Designing a nanobody against cysteine-rich CPCC

A tyrosine on a helix, surrounded by loops bearing acidic, polar and nonpolar side chains, marks the site considered here on cysteine-rich CPCC from Gammaproteobacteria. All structures and binding outcomes below are computed, and none comes from an assay.

Target sequence: MFLDMREESRTVECPCCGYICLKSGEYGEICQICYWEYDEEVEFRGTNPSVLNHGLTLIEARNNFDQFGACEERLVQYCLPPEARKEYKHVSET

Starting nanobody: QVQLQESGGGSVQAGGSLKLSCAASGRTSRIAVMGWFRQAPGQDREFVATILLNGNTDYADSVKGRFTISRDNAKNTGYLQMNSLKPEDTAVYYCAAGKPPRYSGDIEYDYWGQGTQVTVSS

A model of the two together, with the target as the first chain:
């Protein structure tokens, strides 16, 4: 039975960048692609500030990712480069 | 709630090599940076090397070309390969883990191991 060669391959969507790149989606898990810290208190529509992300809203983070490739511009240097992101599926690829 | 445990320290003659390991356990999903520091008796703690989740590394000038930091994410373990060791490398080596800086230029290391002794004799 190989079911869990740790199906912990990344199976949870990051709500900021849309990649299926989180292991568990637990509070504070850091997305490798955009550096959003997973915050279960953030509404799906994303208008409330995230305490974990220092007041950033999910809408702001998504806009930053679209523009810079990270949830905040200054974090781009820590994120996976675009070519490495191909290991992960994006929710738009269904 | 991250625990870090170093291993691989010991004694070696100058010119020798050692490989340190740092095993992380607990809520490791909150770690984006892993690093090594060292402290010799009577000295301030000194930065040695750091590695980011994206694989980027940085080294203190005193160890460049001799030390290599690496990470095995599947094992939640970091490594410090130390080659061409000198007596000046004698210290307690600490593993540390944290996140990228938010406002300052310095990484904030929230978690520390207990240290492992490295002794390099001439």
């Amino acid at each position: 039975m190989f079911l869990d060669m740790r199906e912990e391959s990344r199976t949870v969507e990051c709500p900021c960048c849309g990649y299926i790149c989180l292991k568990s989606g637990e509070y504070g898990e850091i997305c490798q692609i955009c550096y959003w810290e997973y915050d279960e208190e953030v509404e799906f529509r994303g208008t409330n500030p995230s305490v974990l992300n220092h007041g950033l809203t999910l809408i702001e983070a998504r806009n930053n990712f679209d523009q810079f490739g990270a949830c905040e511009e200054r974090l781009v240097q820590y994120c996976l480069p675009p070519e490495a992101r191909k290991e992960y599926k994006h929710v738009s690829e269904t | 709630q991250v625990q870090l445990q170093e291993s691989g320290g010991g004694s070696v003659q100058a010119g020798g090599s050692l490989k340190l390991s740092c095993a992380a356990s607990g809520r490791t999903s909150r770690i984006a940076v892993m690093g090594w520091f060292r402290q010799a008796p009577g000295q301030d703690r000194e930065f040695v090397a750091t590695i980011l989740l994206n694989g980027n590394t940085d080294y203190a000038d005193s160890v460049k070309g001799r030390f290599t930091i690496s990470r095995d994410n599947a094992k939640n373990t970091g490594y410090l390969q130390m080659n061409s060791l000198k007596p000046e490398d004698t210290a307690v080596y600490y593993c540390a883990a944290g996140k990228p800086p938010r406002y300052s230029g310095d990484i904030e290391y929230d978690y520390w191991g207990q240290g492992t002794q490295v002794t390099v004799s001439s």

Residues are numbered sequentially along each chain, not by an antibody scheme. The tyrosine is target Y78, which initially meets binder L52 and N54 of CDR2 and P100 of CDR3, while CDR1 reaches the target loop from E26 to I30. Each candidate is made from, and compared with, the best design so far, called the parent.

What does K99H/P101S in the binder's CDR3 do?

Result: Predicted affinity is about the same, and the parent stays. Binder K99 gives up its salt bridge to target E37 for a histidine that only grazes Y35, and position 101 loses its backbone hydrogen bond to target R74. The pose shifts and sheds hydrogen bonds in CDR1 and CDR2. However, binder R30 now pairs with target E37 and bonds to the G28 backbone, and binder V33 meets target Y78, which may offset the losses.

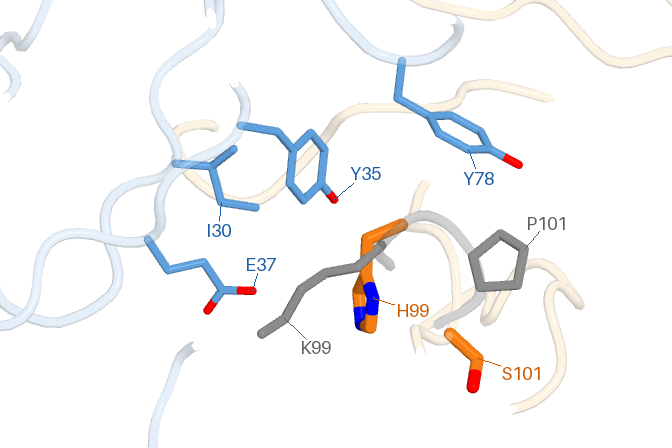
Binder K99H/P101S is shown with old side chains in gray, new ones in orange, and target I30, Y35, E37 and Y78 in blue. The close-ups each come from a single predicted structure, whose polar contacts are dashed; some don't hold up in repeat predictions, and the text doesn't count them.

How does S29G/K99Y, spanning CDR1 and CDR3, compare?

Result: The calculation has no clear preference, so neither replacement is kept. Glycine at binder position 29 loses the hydrogen bond to target E26 and the contact with E29, but keeps the main-chain bond to I30. Binder Y99 replaces the salt bridge to target E37 with a hydrogen bond and lies against I30 and E37, plausibly an even trade.

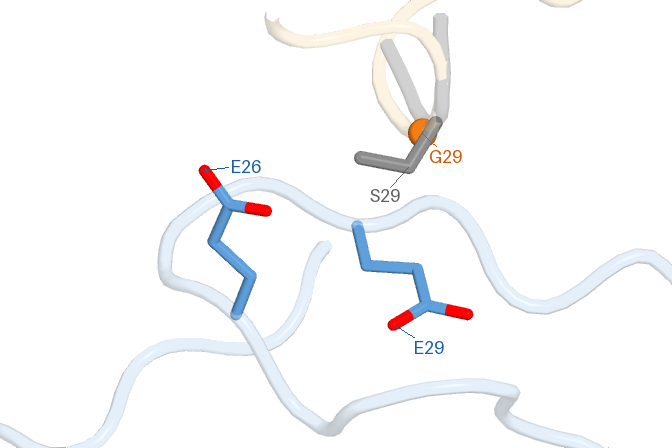
Binder S29G is shown beside target E26 and E29.

What happens with N54S alone in CDR2?

Result: This candidate is predicted to bind worse and is dropped. Binder N54 hydrogen-bonds to the backbone of target Q77 and Y78 and rests against Y78 and L80. The shorter serine may fail to reach the same partners from this parent's loop, though no reliable pose is available to check.

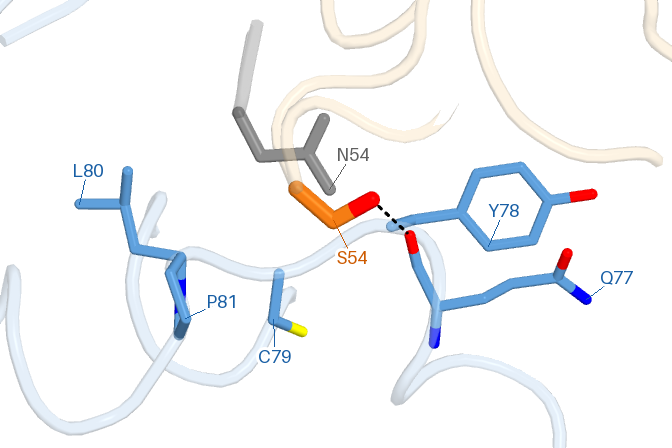
Binder N54S appears with the target stretch from Q77 to P81.

How does the binder fare with N54F/P100K?

Result: Predicted affinity falls, and the parent is retained. Phenylalanine cannot make the side-chain hydrogen bonds of binder N54, and lysine puts a flexible, charged chain where binder P100 sits against target Y35 and Y78. Either could be costly, but the modelled placement is too uncertain to say.

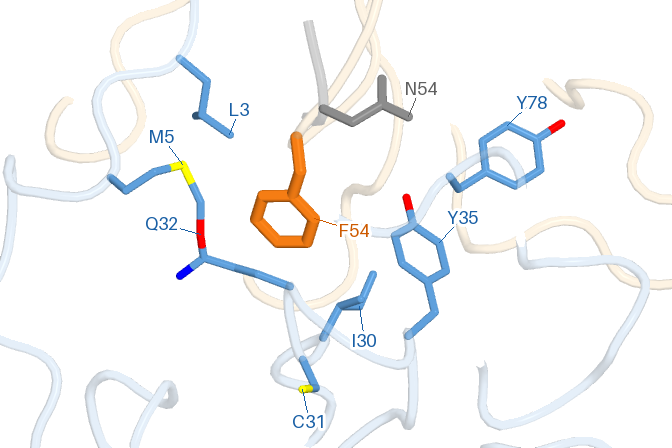
Binder N54F is drawn with target residues including I30, Q32, Y35 and Y78.

Does N56R, further along CDR2, make a difference?

Result: Expected binding is essentially unchanged, and the replacement is not carried forward. Binder N56 only brushes target Q77, whereas the longer arginine hydrogen-bonds to its backbone. A bond at the rim may gain little over bonding to water.

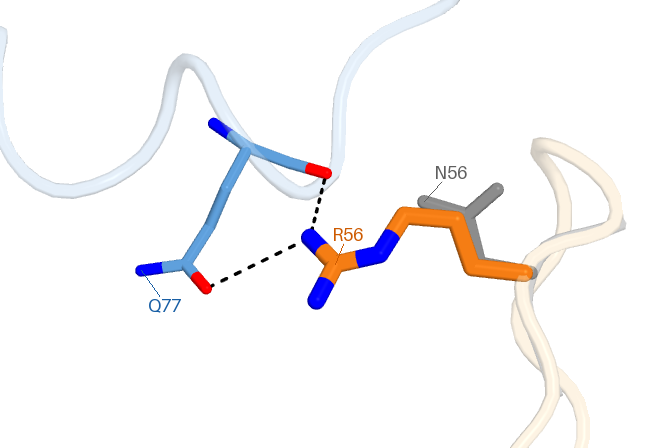
Binder N56R is shown next to target Q77.

What follows from R27I/N54L, in CDR1 and CDR2?

Result: The pair is strongly disfavored by the calculation and is discarded. In the parent, binder R27 forms a salt bridge with target E26 and bonds to the Y27 backbone, while binder N54 bonds to the backbone at target Q77 and Y78. Hydrocarbon side chains can do none of this. That is a likely cause, although the candidate has no dependable pose.

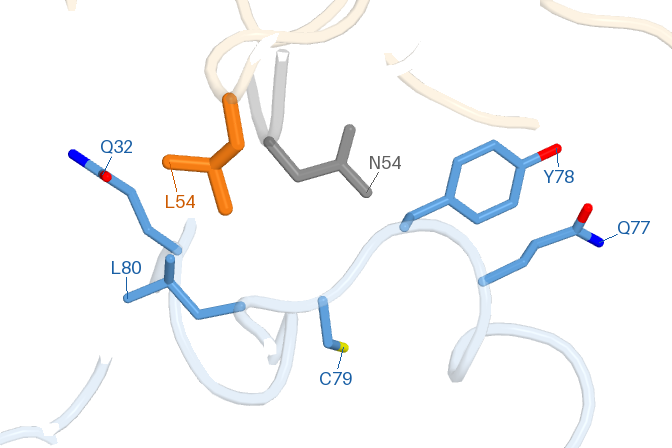
Binder N54L is shown among target Q32, Q77, Y78, C79 and L80.

What is the effect of S29V/K99I/P101W?

Result: Predicted affinity falls sharply, so the parent stands. Valine lacks the hydroxyl that binder S29 offers target E26, isoleucine cannot pair with target E37, and tryptophan adds bulk near target R74. Earlier candidates lose the serine hydroxyl or the lysine charge without a net penalty, so the shape of the new side chains may matter more. The model cannot place this binder with confidence.

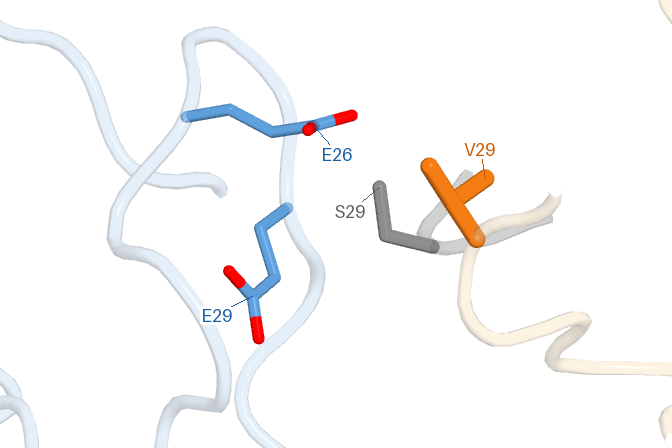
Binder S29V is laid onto the parent's pose near target E26 and E29.

How does A32L in CDR1 turn out?

Result: It is expected to be a weaker binder and is set aside. The methyl group of binder A32 lies against target Y35. The new contacts are uncertain, but leucine may need more room than this spot offers.

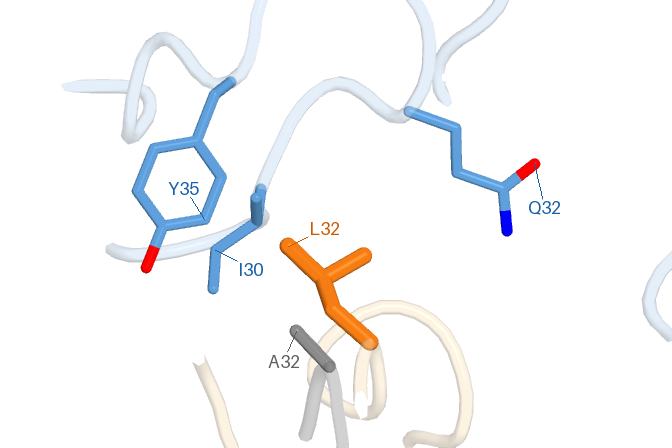
Binder A32L appears with target I30, Q32 and Y35.

What does L52K/L53R/N54S, a run of neighbors in CDR2, do?

Result: This candidate is predicted to bind better and becomes the parent. Binder K52 keeps the leucine's contact with target Y78 and adds packing and a hydrogen bond to Q77. Where binder L53 touches only target Q32, R53 also lies along Y78, C79 and L80 and bonds to the Y78 backbone. Binder S54 gives up the asparagine's contacts with target Y78 and L80, but stays bonded to Q77 and pairs its main chain with that of Q77 and C79.

The pose shifts too: binder S29 leaves target E26 and E29 and bonds to the I30 backbone through its side chain instead of its main chain, while binder S29 and R30 both settle against target I30. Long side chains with polar tips seem to suit a surface that mixes an aromatic ring with exposed backbone. Since N54S alone is disfavored, the serine's value apparently depends on its neighbors.

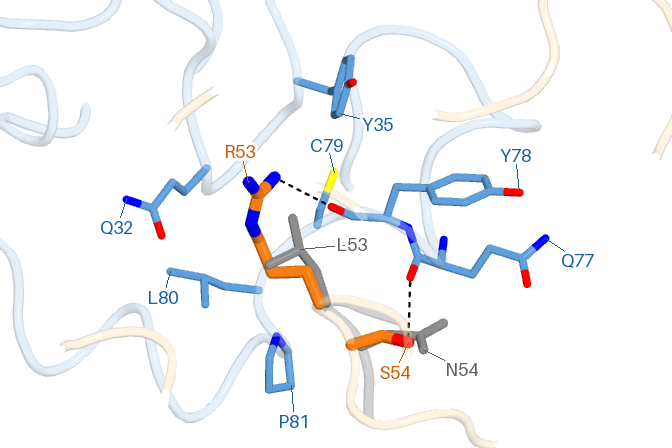
Binder N54S and L53R are shown near target Q32, Y35 and Q77 to P81, with the old binder laid onto the new pose.

How does this parent respond to R27T/S29I/P101I?

Result: The candidate is expected to be a much weaker binder and is not kept. Threonine cannot preserve the salt bridge from binder R27 to target E26, nor isoleucine the hydroxyl bond from binder S29 to the target I30 backbone. Binder P101, whose backbone bonds to target R74, changes as well. With no trustworthy pose, the loss cannot be divided among them.

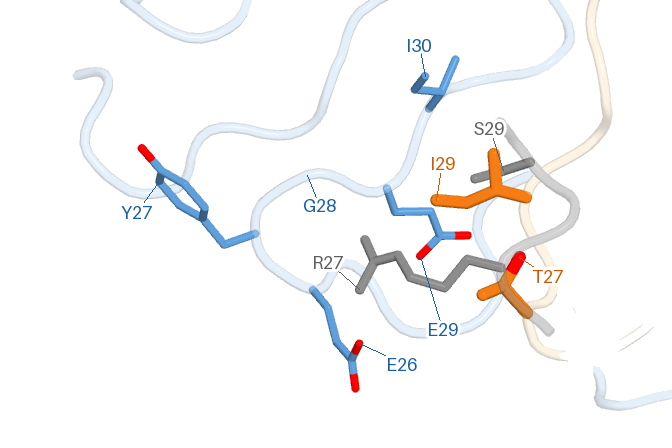
Binder S29I and R27T are laid onto the parent's pose beside target E26 to I30.

What comes of A32L/P100F/P101K?

Result: The calculation strongly disfavors it, and the parent remains. Binder A32 and P100 both fit against target Y35 and Y78, with the proline also touching L75, so larger residues may crowd this patch. Lysine at binder position 101 also brings positive charge near target R74. These are inferences from the parent, as the candidate's placement is unresolved.

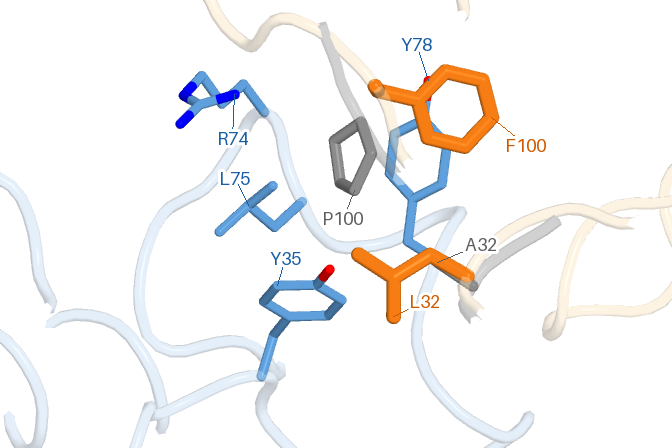
Binder P100F and A32L are overlaid on the parent's pose with target Y35, R74, L75 and Y78.

What about R30M/S54R/P100Y, with a replacement in each CDR?

Result: Predicted affinity drops steeply, and nothing is carried forward. Binder R30 forms a salt bridge with target E37, bonds to the G28 backbone and leans on I30, and methionine could imitate only the last. Arginine may disturb the close backbone pairing of binder S54, and tyrosine may overfill the space of binder P100. No reliable structure distinguishes these possibilities.

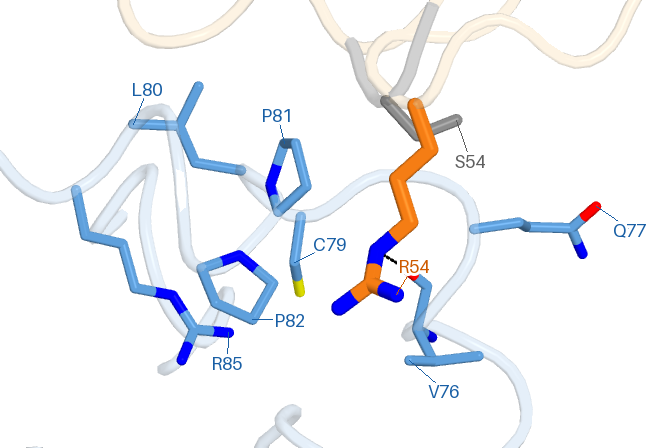
Binder S54R is drawn with target residues including Q77, C79, L80 and R85.

How does R53Y fare on its own?

Result: It is predicted to bind far worse, so arginine stays. Binder R53 stretches across target Q32, Y78, C79 and L80 and donates a hydrogen bond to the Y78 backbone. A rigid ring probably cannot follow the same path, and the model finds no convincing arrangement for it.

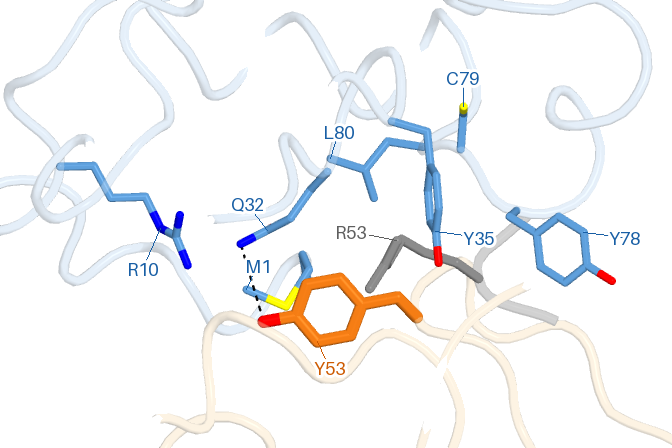
Binder R53Y appears with target residues including Q32, Y35, Y78 and L80.

What happens when K52L restores the starting residue?

Result: The reversion is strongly disfavored by the calculation, and lysine is retained. Binder K52 lies against target Q77 and Y78 and makes a hydrogen bond to Q77 that leucine cannot supply. The candidate has no settled pose, although leucine contacts target Y78 in the starting design. The need for lysine thus appears tied to the remodelled CDR2.

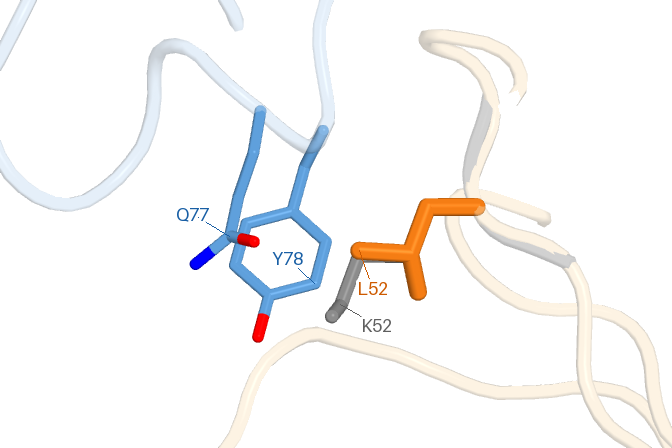
Binder K52L is shown beside target Q77 and Y78.

What does P101S/Y103S do in CDR3?

Result: Predicted affinity rises, making this the new parent. Binder position 101 loses its backbone hydrogen bond to target R74, and S103 only skims target H54 and R74, where the tyrosine has no lasting contact. Between them, binder R102 gains a hydrogen bond to target N53 and packing against N53 and H54, while binder P100 leaves target L75. The serines' own contacts do not explain the gain. They may let the loop settle differently, and neither can be credited alone.

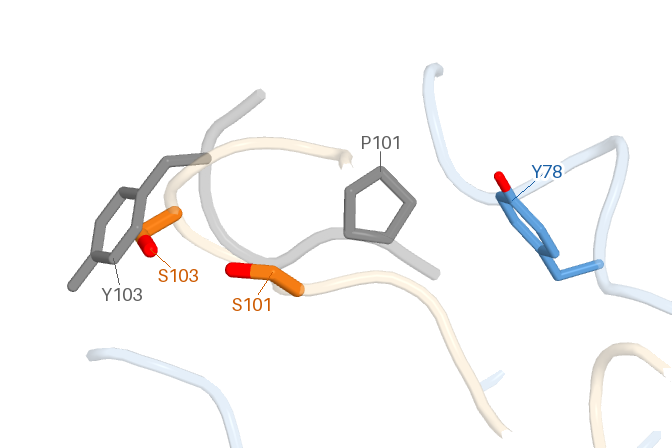
Binder P101S/Y103S is shown with target Y78.

What is the effect of the charge reversal R102D?

Result: It is favored by the calculation and becomes the parent. Binder R102 has a salt bridge to target E72, hydrogen bonds with N53 and R74, and packing against N53, H54 and L75. Binder D102 simply touches target H54 and hydrogen-bonds to it, while binder S29 and R30 gain packing on target E29 and G28, respectively. A short carboxylate may suit the histidine and the nearby positive charge of target R74, but contacts alone do not account for the outcome.

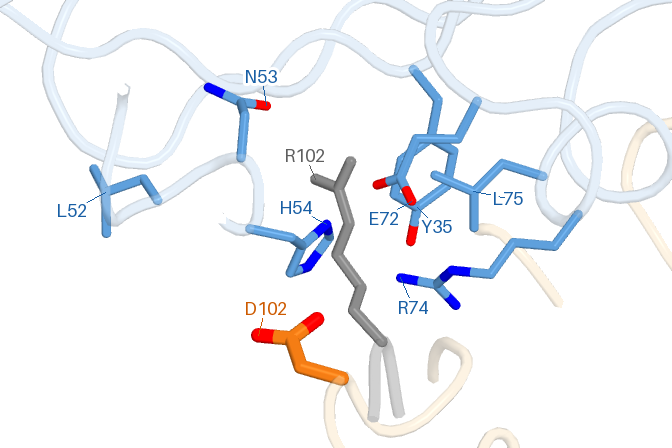
Binder R102D is drawn with target residues including N53, H54, E72 and R74.

How does R53V/S54Y in CDR2 compare?

Result: This candidate is predicted to bind much worse, and the parent is kept. Valine lacks the reach and polar tip that binder R53 uses along target Y78 to L80. Tyrosine may obstruct the close approach of binder S54 to the backbone of target Q77 and C79. The pose is uncertain, so both explanations are tentative.

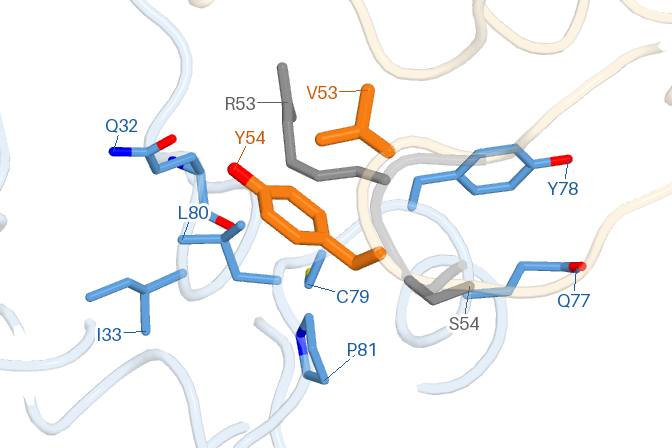
Binder S54Y and R53V are laid onto the parent's pose near target Q32, I33 and Q77 to P81.

The best design overall carries L52K/L53R/N54S/P101S/R102D/Y103S. It is predicted to bind far better than the starting nanobody, and its interface is modelled with confidence.

Final nanobody: QVQLQESGGGSVQAGGSLKLSCAASGRTSRIAVMGWFRQAPGQDREFVATIKRSGNTDYADSVKGRFTISRDNAKNTGYLQMNSLKPEDTAVYYCAAGKPSDSSGDIEYDYWGQGTQVTVSS

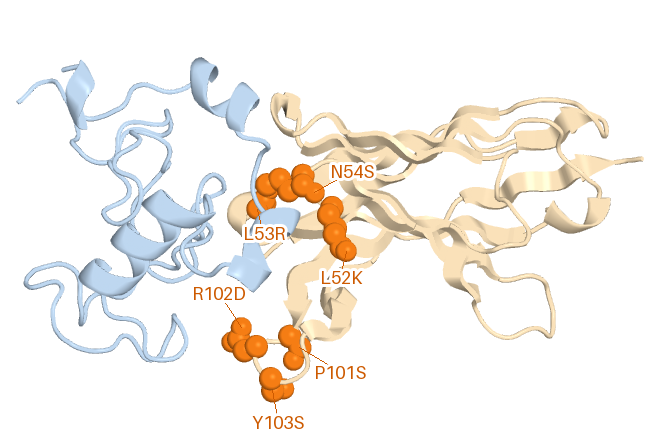
The whole final complex is shown with the target in pale blue, the binder in pale orange, and side chains that differ from the start as orange spheres.

Against this target, the predictions favor a binder that surrounds target Y78 and hydrogen-bonds to the backbone from Q77 to C79. In CDR2, that means long, positively charged side chains at 52 and 53, each supported by a single replacement, together with a small serine at 54. Compact binder residues A32, V33 and P100 complete the packing around the tyrosine, and framework N73 touches target L80.

In CDR1, the favored design uses polar R27, S29 and R30 to bond to the target backbone at Y27, I30 and G28, respectively, with binder R30 also pairing with target E37. In CDR3, the predictions prefer aspartate at 102, facing target H54 and flanked by serines. They disfavor added bulk at binder position 32 and, on the less direct evidence of combined replacements, large residues at 54 and 100 or nonpolar ones at 27, 29 and 30.